User: The target is a bacterial ribonuclease H, with this sequence: MIVGDVDKVVVYVDGGSRGNPGDSAFGVYACDSEDTPIAAFGGFLGTMTNNQAEYSALLAALEWAQSEGVQELHVRSDSQLMVRQMKGQYKVKSPNLRPLFEDAVQRADQFARFTIEHVYREGNVEADKLANLAMDSRGSVRGLP

The starting minibinder is: RLLTNAEVTEQAKQAARRLGIADDEILKTELDESVDGLEVFVGFSVRLRSGRLIFIQFIVDRRTGEAVNIGIK

A model of the two together, with the target as the first chain:
């Protein structure tokens, strides 16, 4: 077992839009098991709904974690709907959202352990900041070396 | 008896009015249902009088009609 390494990661995700639909961006902020930041990035998404942006943030986090060889992934999000849908508590009826949801479930299933929980906006500040930076710049951003 | 989607939406509108959002400020309504059929997520796309666009979100209990604000984006 590797202690205090990238095998176990907590990732904060945030998607936002200006309008629903509107210009959208995402932010991802990742910490290791000792709460040390190990990645911070975001990107501009173009026009989509708020819920699509939230799922896009989750998918970006899942892709990043997979590429890093993360074994146990814990995701934090301020989207109660997405968290409840990923936990199987809410249906996903929207045709525009369903492909994103199905992709997220498939990717989440690849980890030895995947969990997700809701946090309030005040607990999601770094991901929110990255999403706003990507939105304002209309491009990709990185927040850590 | 479980409330219909129309009755749920009205409960969410009443909750939004208590937060200062008039029905005519609501541009679009989105509904998503819990798997057990006992709750409905209600999202309102809103243009405030200031011109600011927000997305206000509620969960409504189909049995009681209780609507709880769960976020504003």
């Amino acid at each position: 077992m590797i202690v205090g390494d990238v095998d176990k990661v907590v990732v904060y995700v945030d998607g936002g839009s200006r309008g629903n639909p509107g210009d959208s961006a995402f932010g991802v902020y990742a910490c290791d098991s000792e709460d040390t930041p190990i990645a911070a990035f975001g990107g501009f998404l173009g026009t989509m709904t708020n819920n699509q942006a939230e799922y896009s943030a989750l998918l970006a986090a899942l892709e990043w974690a997979q590429s890093e060889g993360v074994q146990e992934l814990h995701v934090r999000s301020d989207s109660q709907l997405m968290v409840r849908q990923m936990k199987g508590q809410y249906k996903v009826k929207s045709p525009n959202l369903r492909p994103l949801f199905e992709d997220a479930v498939q990717r989440a299933d690849q980890f030895a352990r995947f969990t997700i929980e809701h946090v309030y906006r005040e607990g999601n500040v770094e991901a929110d900041k990255l999403a706003n930076l990507a939105m304002d710049s209309r491009g990709s951003v990185r927040g850590l070396p | 008896r479980l409330l219909t989607n129309a009755e749920v939406t009205e409960q969410a509108k009443q909750a939004a009015r208590r937060l200062g959002i008039a029905d005519d400020e609501i541009l679009k309504t989105e509904l998503d249902e819990s798997v057990d059929g006992l709750e409905v997520f209600v999202g309102f796309s809103v243009r405030l009088r200031s011109g600011r666009l927000i997305f206000i979100q509620f969960i409504v209990d189909r049995r009681t009609g209780e609507a709880v604000n769960i976020g504003i984006k």

Model: All structures and binding outcomes here are computed, not measured.

User: Which way does the binder substitution E39Y shift affinity for the target?

Model: Downward; predicted affinity drops sharply. E39, on the binder's second strand, forms a salt bridge with target R84 and a hydrogen bond to Y90. With tyrosine, which is bulkier and uncharged, the complex cannot be modelled reliably.

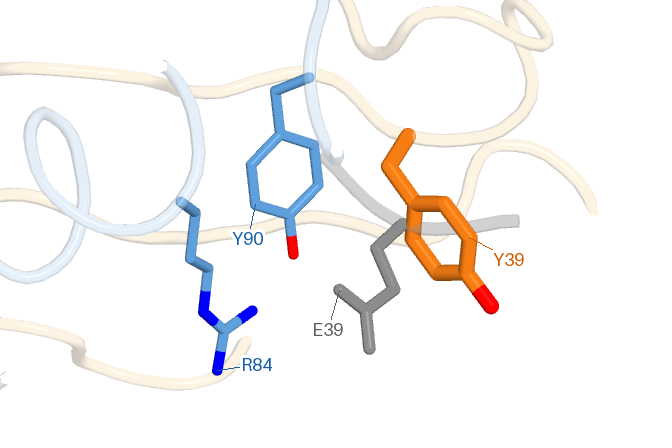
E39Y beside target R84 and Y90, with the old side chain gray, the new one orange and target residues blue. The close-ups each come from a single predicted structure, whose polar contacts are dashed; the text follows the consensus of the predictions, so the two can differ.

User: True or false: compared with the running best, F41Q/S45N changes binding very little.

Model: False; predicted binding deteriorates greatly. On the second strand, F41 rests against target L81 and Y90, while glutamine keeps only L81. N45 preserves serine's hydrogen bond to target N20. Binder V35 gains target K91, but binder I59 loses target R84. Neither substitution can be blamed alone.

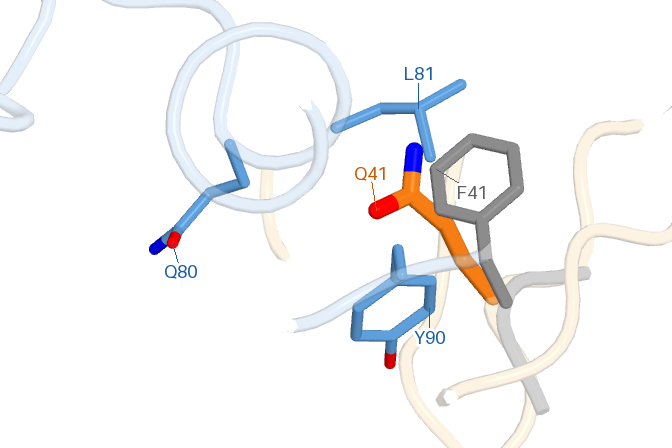
F41Q with target Q80, L81 and Y90.

User: Is E39D/K73R likely to make the binder stickier?

Model: No, likely far less sticky. The shorter D39 loses target R84 and only grazes Y90. On the fourth strand, R73 keeps lysine's salt bridges to target D14, E54 and D78 and adds hydrogen bonds to the target backbone, but sits near the positive R121. Lost reach at 39 or repulsion at 73 could be responsible.

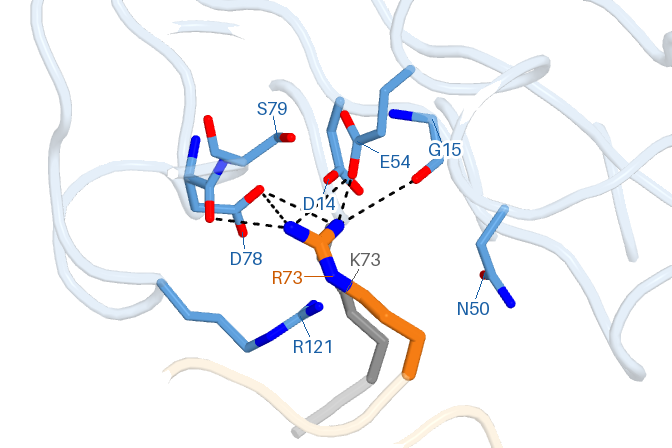
K73R with target D14, E54, D78 and R121.

User: Predict the direction in which E39I/F41Y shifts affinity.

Model: Downward; affinity likely drops steeply, and no dependable bound arrangement emerges. Isoleucine cannot make glutamate's polar links to target R84 and Y90, while tyrosine adds a hydroxyl to the ring beside target L81. Their effects cannot be separated.

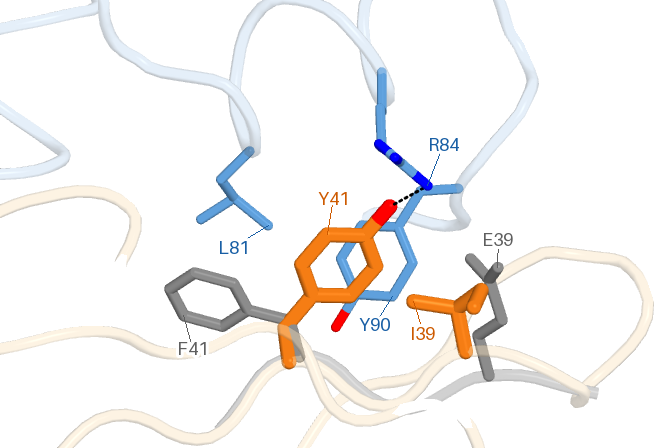
E39I/F41Y with target L81, R84 and Y90.

User: True or false: F41A leaves binding much as it is.

Model: False; predicted binding improves, and this variant becomes the running best. Alanine gives up target L81 but still touches Y90. The contacts do not explain the gain, though a small side chain may let the strand settle more comfortably.

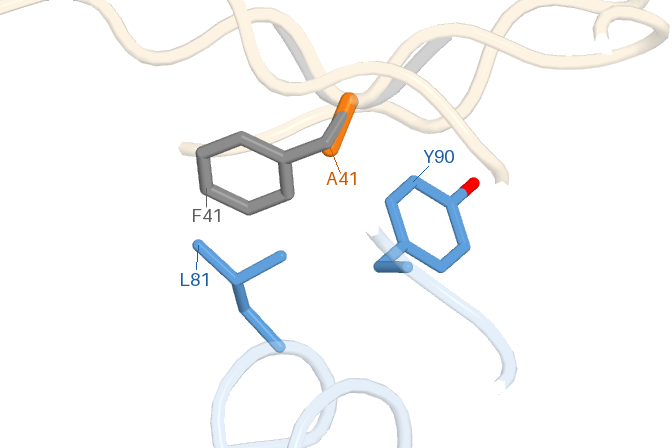
F41A with target L81 and Y90.

User: Is A41G/Q57H likely to make that design stickier?

Model: No, likely much less sticky. Glycine hardly reaches target Y90. On the third strand, H57 leans against target L81, which glutamine only brushed, and binder E33 gains a salt bridge to target K91. Glycine may loosen the strand, but histidine could also be at fault.

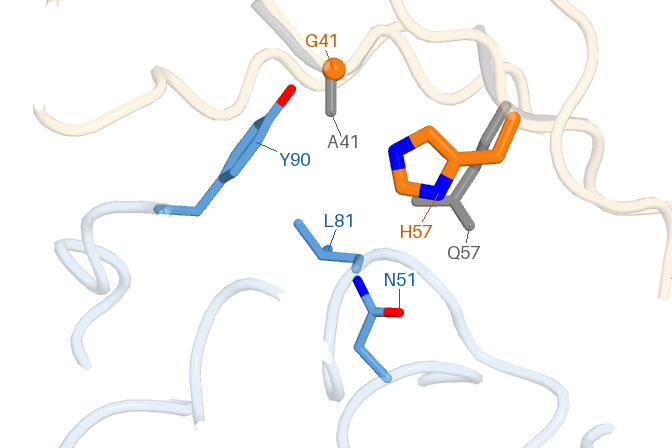
A41G/Q57H with target N51, L81 and Y90.

User: Which way does F55L move affinity?

Model: Neither direction; affinity is likely about unchanged, so F55 stays. This third-strand ring lies against target N20 and N50. Leucine keeps only N50, and binder E30 loses its hydrogen bond to N20. An aromatic ring seems dispensable here.

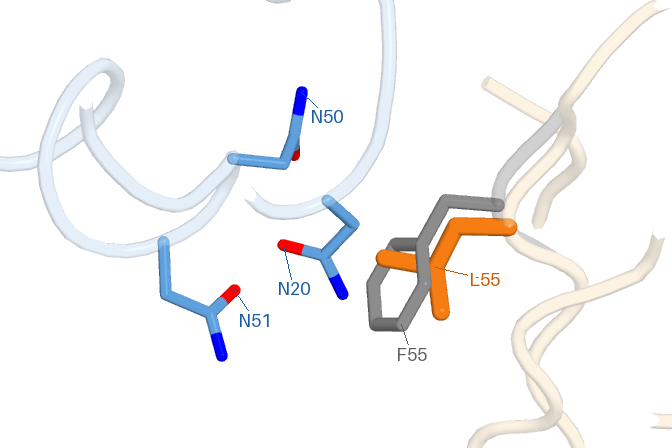
F55L with target N20, N50 and N51.

User: True or false: V35D/L53E makes little difference to binding.

Model: False; modelled binding deteriorates severely. Binder loop residue V35 nestles against target Q89, Y90 and K91. Aspartate keeps the backbone hydrogen bond and contact with Q89 but loses the others. On the third strand, E53 touches target G19 as leucine did. Both replace nonpolar side chains with charges, which may be costly to shield from water.

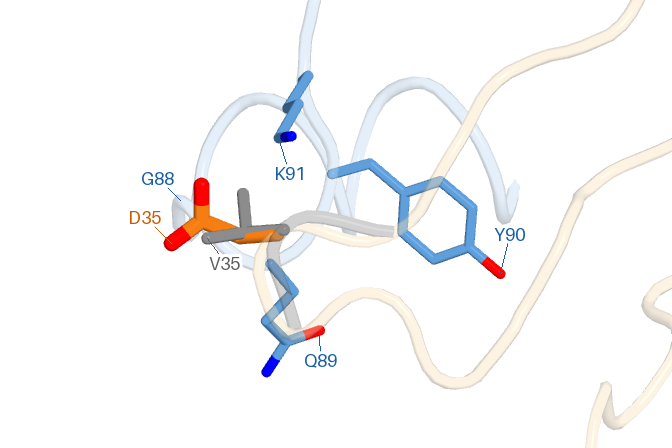
V35D with target Q89, Y90 and K91.

User: Should E30Y/E33Q make the binder stickier?

Model: No, likely less sticky. Both sit on the first strand. Y30 still hydrogen-bonds to target N20 and also reaches its backbone, while binder K28 loses its own bond to that backbone. Q33 retains the backbone pairing with target K91. Tyrosine may displace K28, though the charges removed could also matter.

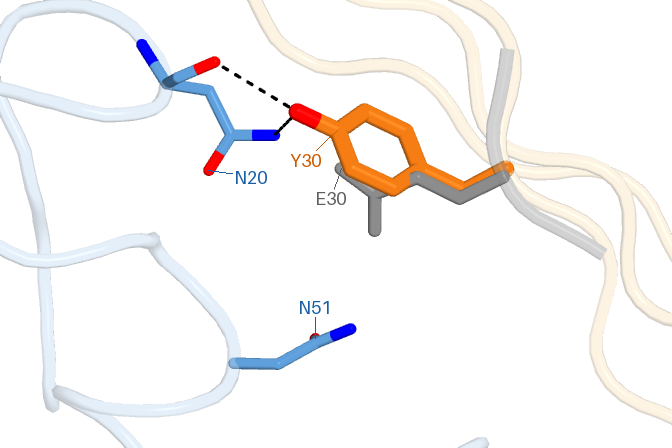
E30Y with target N20 and N51.

User: Predict how V40A shifts affinity.

Model: Neither up nor down; predicted affinity holds about level, and V40 is retained. Valine and alanine at this second-strand position both just skim target Y90, so trimming removes little from the interface. Binder E39 gains some packing against Y90, without evident benefit.

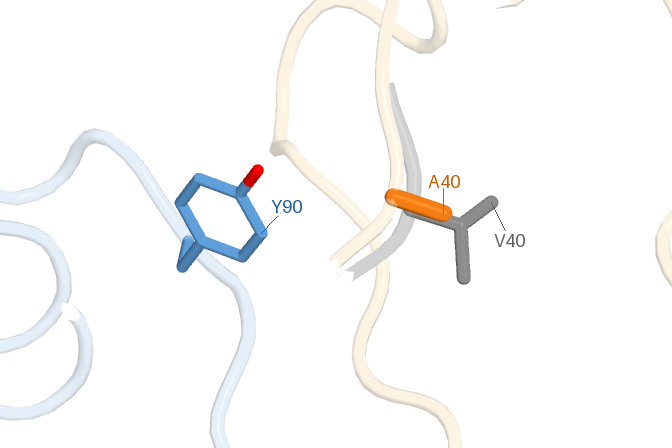
V40A with target Y90.

User: True or false: K28D/A41Q hardly alters binding.

Model: False; computed binding deteriorates. On the first strand, K28 donates a hydrogen bond to the backbone of target N20, whereas aspartate makes no lasting contact. Q41 touches target L81 as well as Y90, but binder I59 loses target R84, as it did in the earlier glutamine variant. Either substitution could carry the cost.

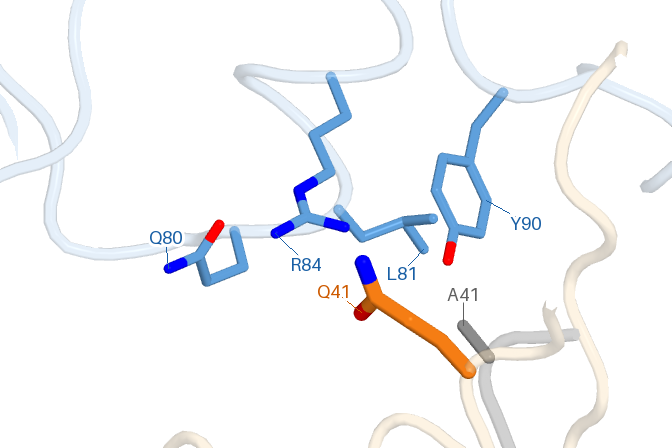
A41Q with target Q80, L81, R84 and Y90.

User: Is K28R likely to make the binder stickier?

Model: No, likely about unchanged, so lysine stays. Arginine keeps the positive charge but only brushes target N20 and P21. Lysine's hydrogen bond to the N20 backbone therefore seems expendable on its own.

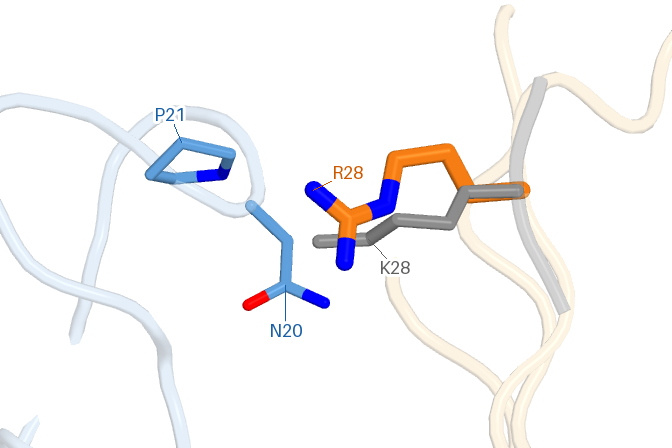
K28R with target N20 and P21.

User: In which direction does E39M shift affinity?

Model: Downward; predicted affinity falls a long way. Methionine is long and flexible like glutamate, yet it loses target R84 and scarcely meets Y90. Length without the carboxylate appears insufficient.

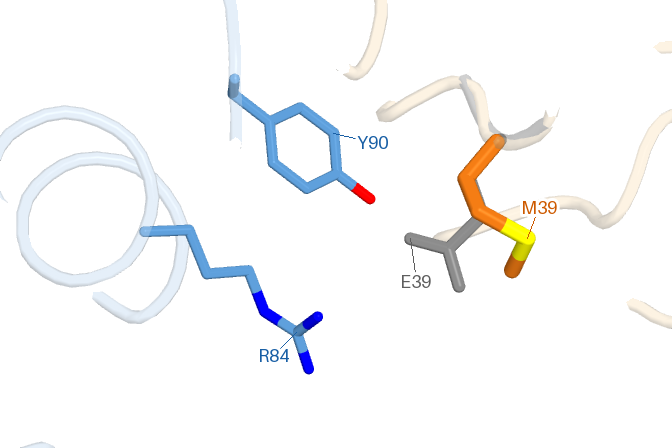
E39M with target R84 and Y90.

User: True or false: E30V has little effect on binding.

Model: False; predicted binding weakens. Valine cannot replace glutamate's hydrogen bond to target N20 and makes no persistent contact. Binder K28 also loses its bond to the N20 backbone. Earlier variants tolerated losing either bond separately, so losing them together may be what hurts.

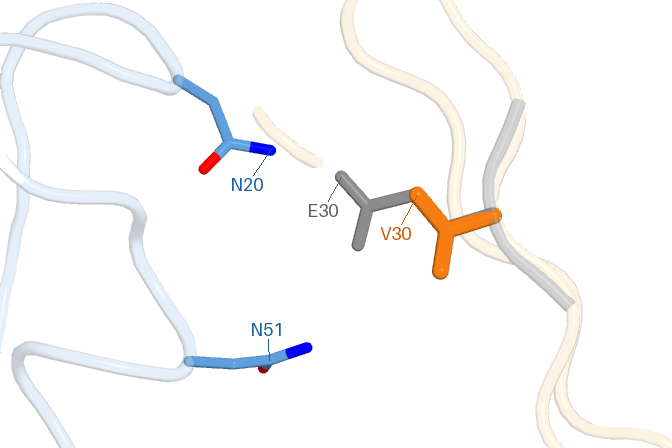
E30V with target N20 and N51.

User: Would E39V make the binder stickier?

Model: No, likely far less sticky, and its placement on the target becomes uncertain. Valine suits a strand, but it has neither the charge nor the reach that glutamate uses to engage target R84 and Y90.

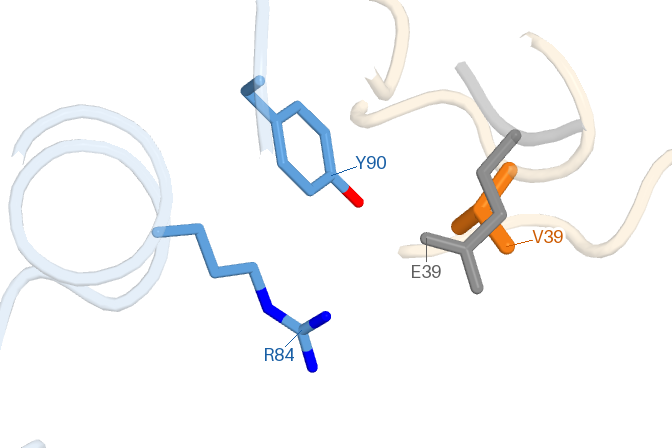
E39V with target R84 and Y90.

User: Predict the direction in which D32H/F44L shifts affinity.

Model: Upward; affinity likely rises, making this variant the running best. On the first strand, H32 contacts target L81 as aspartate did, and binder E30 gains a hydrogen bond to target N51. Second-strand position 44 makes no sustained target contact with either side chain. Histidine may suit the nonpolar L81 better than an acid does, but F44L could contribute through the binder's fold.

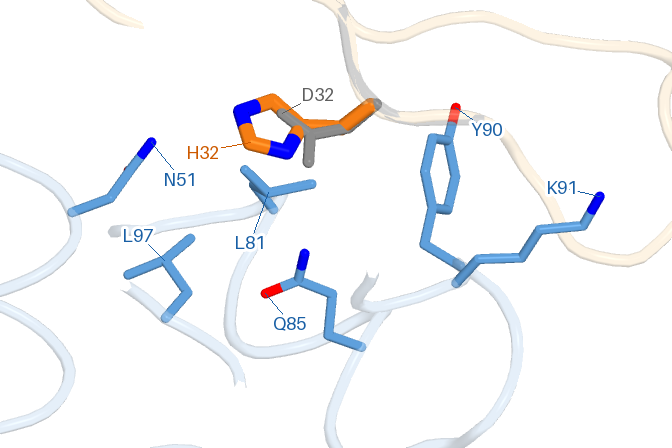
D32H with target N51, L81, Y90 and K91.

User: True or false: against that running best, E33L/K73S changes binding very little.

Model: False; predicted binding deteriorates. L33 keeps the backbone pairing with target K91 but loses the salt bridge to it. S73 hydrogen-bonds to target N50, giving up lysine's salt bridges to D14, E54 and D78 and its bond to the G15 backbone. Leaving that acidic cluster unpartnered plausibly matters, although neither substitution is isolated.

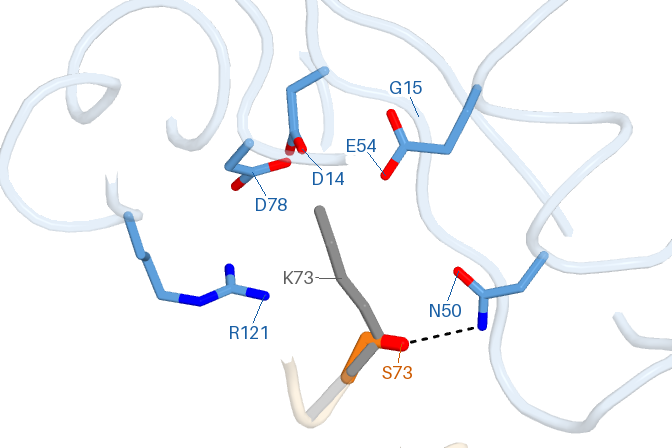
K73S with target D14, N50, E54 and D78.

User: Which design is best overall, and what does this target want from a binder?

Model: The best carries D32H/F41A/F44L and is predicted to bind far better than the starting design, with a confidently modelled interface. Its sequence is: RLLTNAEVTEQAKQAARRLGIADDEILKTELHESVDGLEVAVGLSVRLRSGRLIFIQFIVDRRTGEAVNIGIK

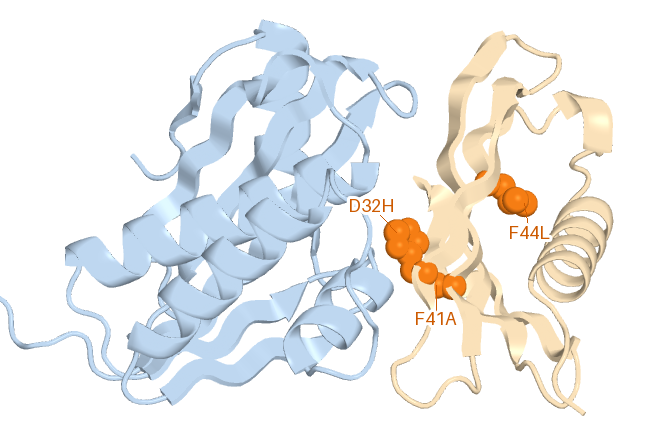
The final complex, with the target pale blue, the binder pale orange and side chains that differ from the start as orange spheres.

Most clearly, the predictions favor glutamate at binder position 39, with the charge and reach to engage target R84 and Y90. Every variant replacing it fares far worse. At 41 they favor alanine over phenylalanine, so more contact is not always better. Glycine, glutamine and tyrosine there appear only in losing pairs.

They also favor a polar residue at 30, preferably glutamate, for target N20 and N51, and histidine at 32 beside target L81, together with leucine at 44. The backbones of binder E33 and V35 pair with target K91 and Q89. On evidence from paired substitutions, it seems best to keep lysine at 73 for the target's acidic cluster and nonpolar side chains at 35 and 53.

Arginine at 28, alanine at 40 and leucine at 55 are each tolerated without predicted gain. The predictions argue against trading the polar links at 30 and 39 for nonpolar side chains and, more tentatively, against putting acids at both 35 and 53.